# A nanobody against a Yersinia phosphopantetheine-binding protein

The starting design is a nanobody with no well-defined position on its target, a phosphopantetheine-binding protein from Yersinia. Structures and binding outcomes here are presumably reasonable computational guesses, not measurements.

Target: MKAIIDEVLVSCLFCEQIDISPEKHIVNDLYADSVALLDITMALEERFGFDFSKQDIEQFETVGDLYKIVMRNAVIL

Starting nanobody: QVQLVETGGGLVQPGGSLRLSCTASGFTSDYFFGTWYRQAPGKQRELVAVILTVNDLINYTDSVRGRFTISRDNTKNMVYLQMNSLKPEDTAVYYCNVHSNKSWGQGTQVTVSS

Co-folded model of the target and the binder:
Amino acid sequence: MKAIIDEVLVSCLFCEQIDISPEKHIVNDLYADSVALLDITMALEERFGFDFSKQDIEQFETVGDLYKIVMRNAVIL
Amino acid sequence: QVQLVETGGGLVQPGGSLRLSCTASGFTSDYFFGTWYRQAPGKQRELVAVILTVNDLINYTDSVRGRFTISRDNTKNMVYLQMNSLKPEDTAVYYCNVHSNKSWGQGTQVTVSS
């Protein structure tokens, strides 16, 4: 699960795998713009078979937040 | 069901301006990206502009940066595209969309020709 999320982040951002850790802020530390955020959310929805909600987007700031959101949405449902 | 209606297209001369409007109806709460795409004849649909509604983070494709401005009205679920300094290369059908919506509207034709 985390490995797939990290792969999406590397693919959508101009960063390296080693730059990714749970405390990194996706916008402030990894420099995502609105295009990157659109790409990340669409890629994760496709890979994990769920749709982000507005509340999910409002709550995620760090890579760790993104892990929790994906784990919560991808489980069983 | 989200229904998307694009308006504001037309025929303009190079250097002219148009303002496109996107109305999303049947939609209550899940709008968090506003997007504009365009599709020229024989080409794939391409992203033009995007706005993230939670913090108004905006970006554009390089070919329109500085000429086009995306904006929104939160109270009416409307997204706009102000297009200035239009070029023949901007000729396309323009489509809006919102995140999580799988269907497209009819689009609005923009033709830039002398």

Numbering is sequential along each chain, with no antibody scheme. All substitutions are in the nanobody. Each trial is compared with the template, the best design so far.

## The three binding loops

Trial 1. Is the Phe32His/His99Asp/Ser100Thr variant predicted to be the better binder?

Prediction: No, worse. CDR1 trades a hydrophobic ring for a polar one and CDR3 gains an acid. Neither design settles on the target, so contacts cannot explain the loss.

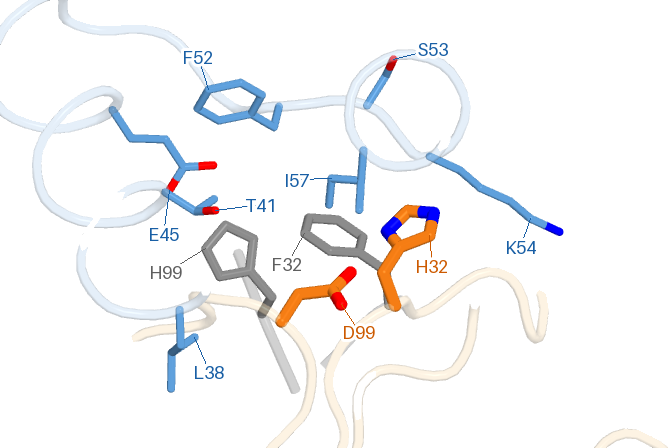
Phe32His and His99Asp with target Leu38, Thr41 and Phe52; old side chains are gray, new ones orange and target residues blue. Throughout, dashed lines are the polar contacts of just the one model drawn; the description keeps to bonds found in a majority of the models.

Trial 2. Does modelled binding get worse or better with Tyr31Gly/Thr35Pro/Leu57Phe?

Prediction: Worse, most likely, and placement remains uncertain. Glycine loosens a backbone and proline constrains it, so either might disturb CDR1.

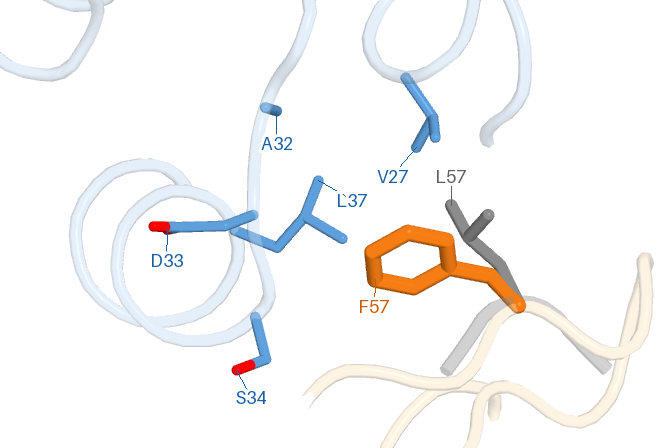
Leu57Phe with target Val27, Asp33 and Ser34, the old binder laid onto the new pose.

Trial 3. Which way does Phe33Leu/Leu57Glu/Ser100Thr shift predicted affinity?

Prediction: Downward. CDR1 loses an aromatic ring and CDR2 swaps a hydrocarbon side chain for a charged one, without yielding a reliable pose.

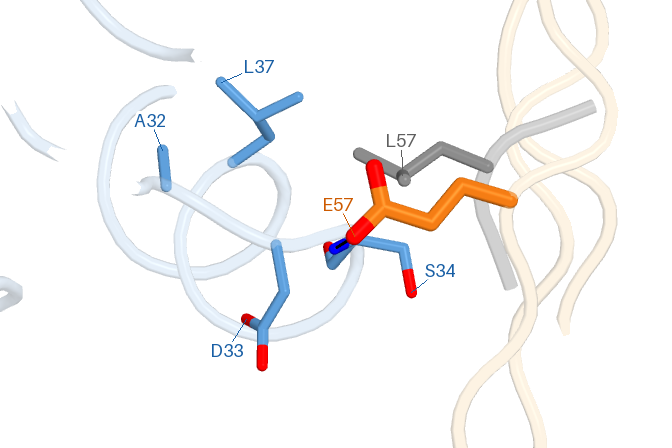
Leu57Glu with target Asp33, Ser34 and Leu37.

## CDR1 and CDR2

Trial 4. Is Asp30Tyr/Leu57Ser/Ile58Thr predicted to improve binding?

Prediction: No, it fares worse and remains unplaced. Two hydrophobic CDR2 residues become small and polar, perhaps leaving less surface to bury.

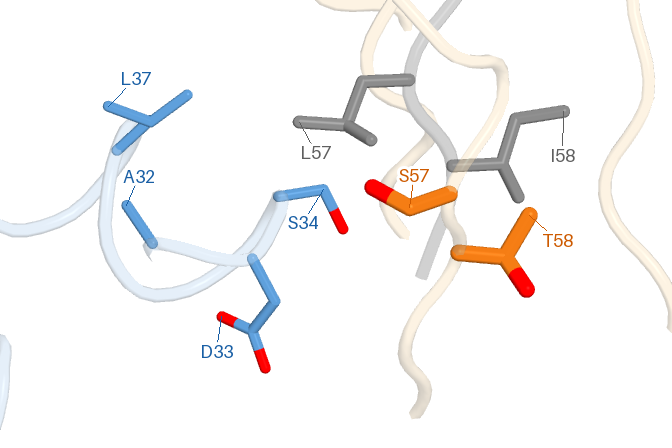
Leu57Ser and Ile58Thr with target Asp33, Ser34 and Leu37.

Trial 5. Should we expect worse or better binding from Tyr31His/Thr35Asn/Leu57Arg?

Prediction: Worse, most likely. Alongside two polar CDR1 replacements, CDR2 gains a long, positive side chain, but no dependable contacts show which matters.

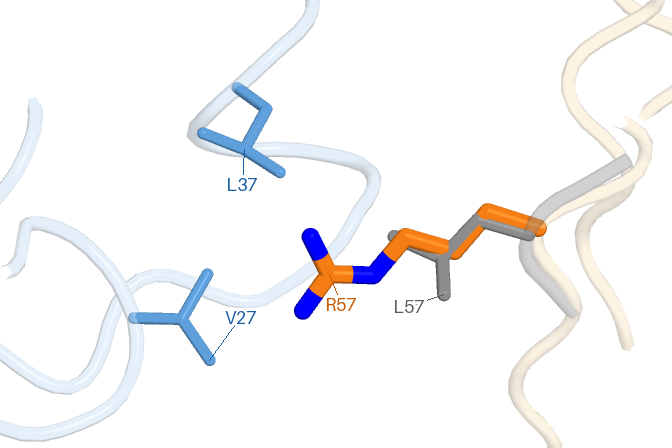
Leu57Arg with target Val27 and Leu37, the old binder laid onto the new pose.

Trial 6. In which direction does Asp30Ile/Val50Trp/Leu52Ile move computed affinity?

Prediction: It likely drops. CDR1 loses a charge and CDR2 gains a bulky ring, yet this added hydrophobicity fails to anchor the nanobody.

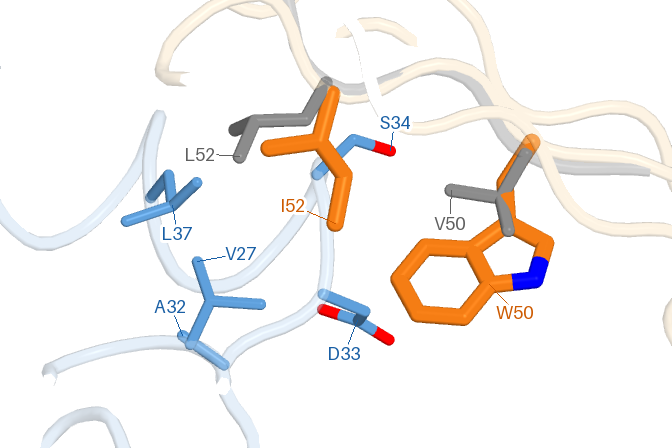
Val50Trp and Leu52Ile with target Asp33, Ser34 and Leu37, the old binder laid onto the new pose.

## CDR2 and its neighbouring loops

Trial 7. Is Phe32Ser/Ile58Leu/His99Asn predicted to outperform the template?

Prediction: No, it does worse. Shrinking CDR1's phenylalanine to serine is the most drastic change, but without a trustworthy pose it cannot be singled out.

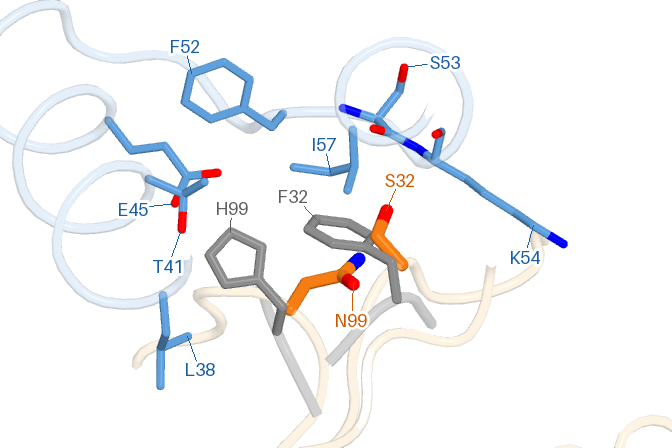
Phe32Ser and His99Asn with target Leu38, Thr41 and Phe52.

Trial 8. Does modelled binding weaken or strengthen with Ser29Gly/Leu57Val/Asn59Ser?

Prediction: It most likely weakens. All three side chains, one in CDR1 and two in CDR2, get smaller, and the interface stays undefined.

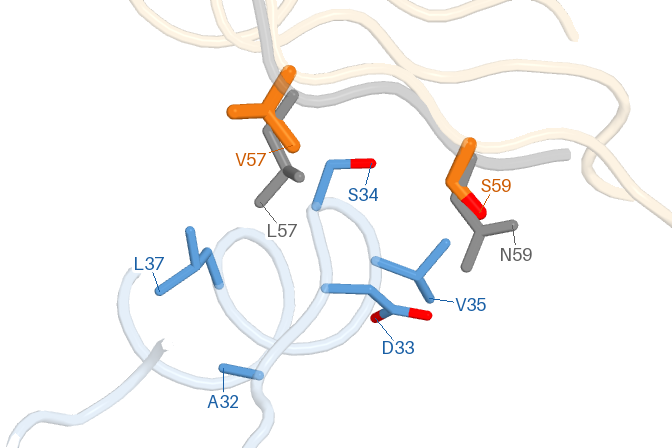
Asn59Ser and Leu57Val with target Asp33, Ser34 and Val35.

Trial 9. Where does Ser29Thr/Tyr31Phe/Leu57Phe take predicted affinity?

Prediction: Downward, with no clear docking site. CDR1 changes conservatively, while CDR2 gains a rigid ring. Leu57Phe has now lost twice, though never alone.

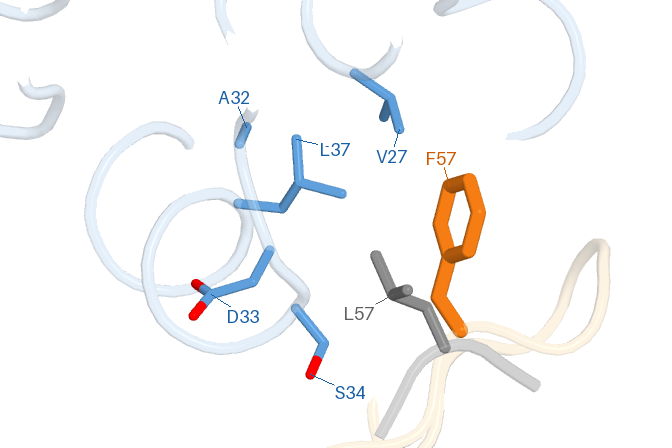
Leu57Phe with target Val27, Asp33 and Ser34.

Trial 10. Is the Leu57Thr/Asn59Tyr variant predicted to bind better?

Prediction: No, worse. CDR2 receives a short, branched alcohol and a large aromatic group. The pose is too uncertain to supply a reason.

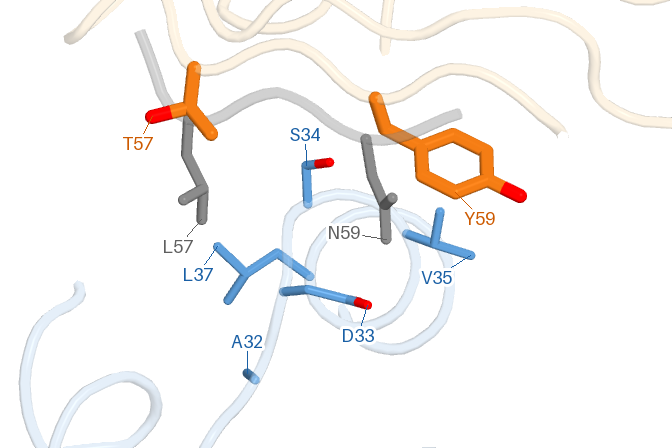
Asn59Tyr and Leu57Thr with target Asp33, Ser34 and Val35.

Trial 11. Is worse or better binding expected with Phe32Leu/Leu57Tyr/Ser100Asp?

Prediction: Worse, most likely. CDR1 loses a ring, CDR2 gains one and CDR3 takes a negative charge. The nanobody still finds no convincing position.

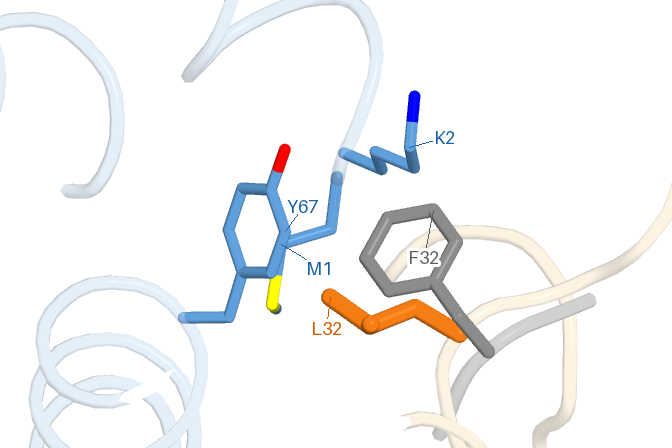
Phe32Leu with target Met1, Lys2 and Tyr67, the old binder laid onto the new pose.

Trial 12. Which way does Leu57Met/His99Asn/Ser100Thr shift computed affinity?

Prediction: Sharply upward, and a defined interface appears. In CDR2, Met57 lies against target Val27, Asp33 and Ser34, where its flexible, unbranched chain may fit better than leucine. In CDR3, Thr100 rests on the target helix at Thr41, Met42 and Glu45, and hydrogen-bonds to Glu45. Threonine offers both a methyl for packing and a hydroxyl for bonding. Binder Asn99 only grazes target Leu38.

Both CDR3 substitutions appeared in losing variants, which points toward Met57, but their companions differed and no variant isolates it. This design becomes the template.

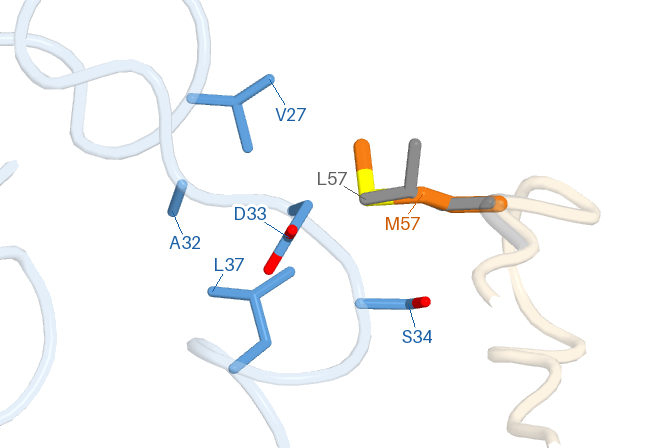
Leu57Met with target Val27, Asp33 and Ser34.

Trial 13. Is Ser29Asp/Val50Ile/Asp56Asn predicted to give a better binder?

Prediction: Yes, better. In CDR2, Val50 touched target Ser34 and Val35; the larger Ile50 keeps those contacts and reaches Leu38, plausibly filling a hydrophobic gap. Binder positions 29 and 56 make no lasting contact before or after. Binder Lys102 also gains a salt bridge to target Glu46, so the credit cannot be assigned. All three substitutions carry forward.

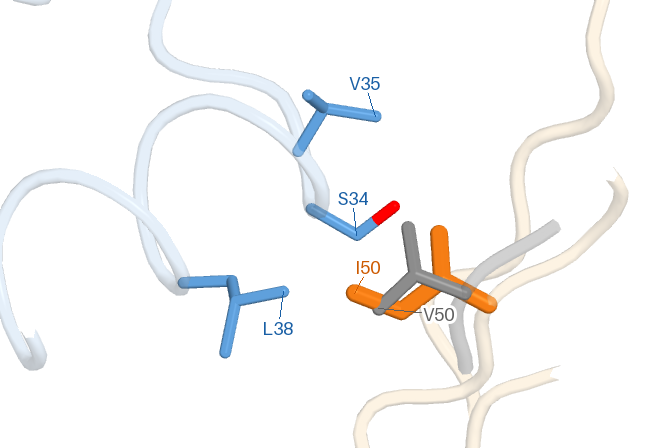
Val50Ile with target Ser34, Val35 and Leu38.

## Side chains of CDR1 and CDR2

Trial 14. Does modelled binding get worse or better with Phe32Ile/Ile50His/Asn59Ala?

Prediction: Much worse, most likely, and the defined pose is lost. Binder Phe32 had covered target Phe52, Ser53, Lys54 and Ile57, which isoleucine may be too small to span. Histidine brings polarity where Ile50 met target Ser34, Val35 and Leu38. Binder Asn59 had touched target Val35 and hydrogen-bonded to Asp33, a bond alanine's side chain cannot make. Any of these could contribute.

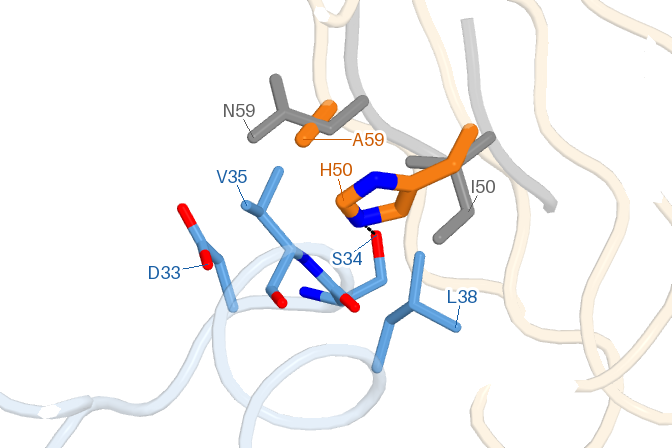
Ile50His and Asn59Ala with target Asp33, Ser34, Val35 and Leu38.

Trial 15. In which direction does Phe33Asn/Ile50Arg/Ile58Leu move predicted affinity?

Prediction: Steeply downward, with placement uncertain again. Binder Phe33 had pressed against target Leu37, Leu38 and Thr41, next to the patch under Ile50. A polar amide and a charged arginine probably suit this largely hydrophobic surface poorly. Binder Ile58 had only brushed target Ser34, making its replacement a less likely cause.

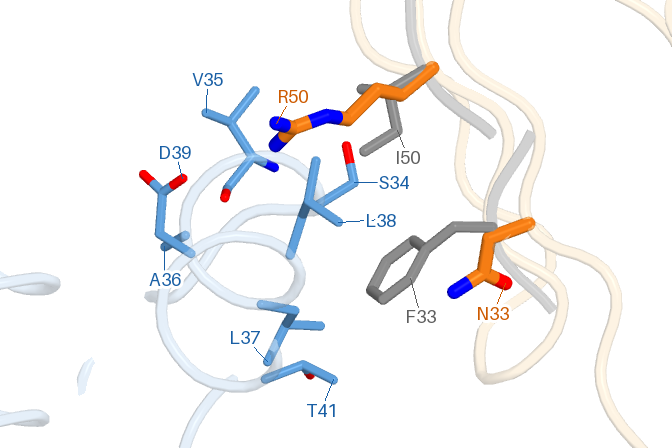
Ile50Arg and Phe33Asn with target Val35, Leu37, Leu38 and Thr41, the variant laid onto the earlier pose.

Trial 16. Is the Thr28Ser/Gly34Leu variant predicted to be the better binder?

Prediction: Yes, better, though the contacts do not explain it. Neither CDR1 position touches the target consistently, before or after. Binder Asp30 even loses its salt bridge to target Lys54, and Ile50 loses contact with target Val35. Replacing glycine might steady the loop, but that is conjecture. Both substitutions enter the template.

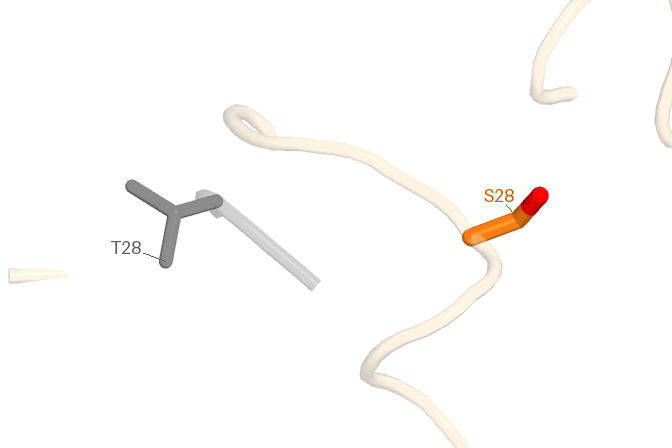
Thr28Ser, with the old binder laid onto the new pose and no target residue close enough to draw.

Trial 17. Is binding expected to worsen or improve with Phe32Tyr/Met57Asn?

Prediction: It most likely worsens. Binder Tyr32 keeps the phenylalanine's contacts and adds a hydrogen bond to the backbone of target Phe52. Binder Asn57 hydrogen-bonds to target Ser34 but gives up methionine's packing against Val27, Asp33 and Ser34. Polar groups must shed water to bond, so the new bonds may not repay the lost packing. The two effects cannot be separated, and the template stays.

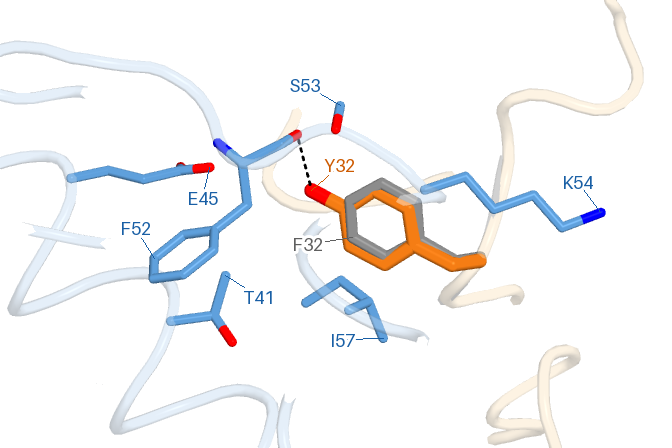
Phe32Tyr with target Phe52, Ser53, Lys54 and Ile57.

## The whole interface

The best design comes from trial 16 and carries Thr28Ser/Ser29Asp/Gly34Leu/Val50Ile/Asp56Asn/Leu57Met/His99Asn/Ser100Thr. It is predicted to bind far better than the start, with moderate confidence in its interface.

Final nanobody: QVQLVETGGGLVQPGGSLRLSCTASGFSDDYFFLTWYRQAPGKQRELVAIILTVNNMINYTDSVRGRFTISRDNTKNMVYLQMNSLKPEDTAVYYCNVNTNKSWGQGTQVTVSS

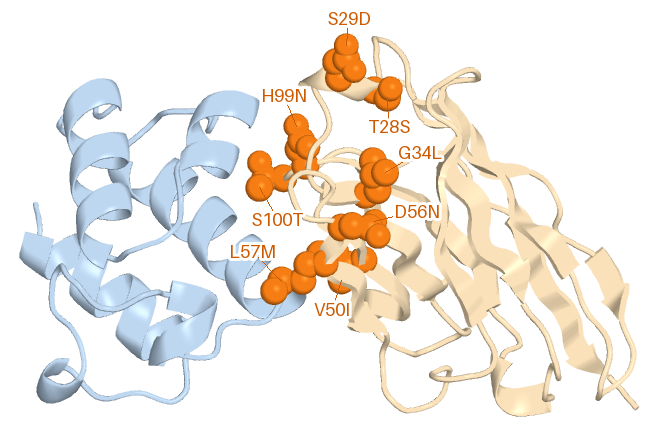
The final complex, with the target pale blue, the binder pale orange and side chains that differ from the start as orange spheres.

The predictions favor hydrophobic cover for the target helix running from Ser34 to Glu45. Binder Phe33 supplies a ring against Leu37, Leu38 and Thr41, Ile50 a medium aliphatic chain against Ser34 and Leu38, and framework Leu47 another against Val35. On one side, binder Phe32 spans target Phe52 to Lys54 and Ile57, while binder Val54 meets target Lys54, Ile57 and Glu58. On the other, the flexible binder Met57 fits against target Val27, Asp33 and Ser34.

The favored polar residues are compact and pack as well as bond: binder Asn59 hydrogen-bonds to target Asp33, and binder Thr100 to target Glu45.

The predictions argue against replacing either CDR1 phenylalanine, putting bulky or charged residues at binder position 50, or trading Met57's packing for a hydrogen bond. Because every trial combines substitutions, these preferences remain inferences.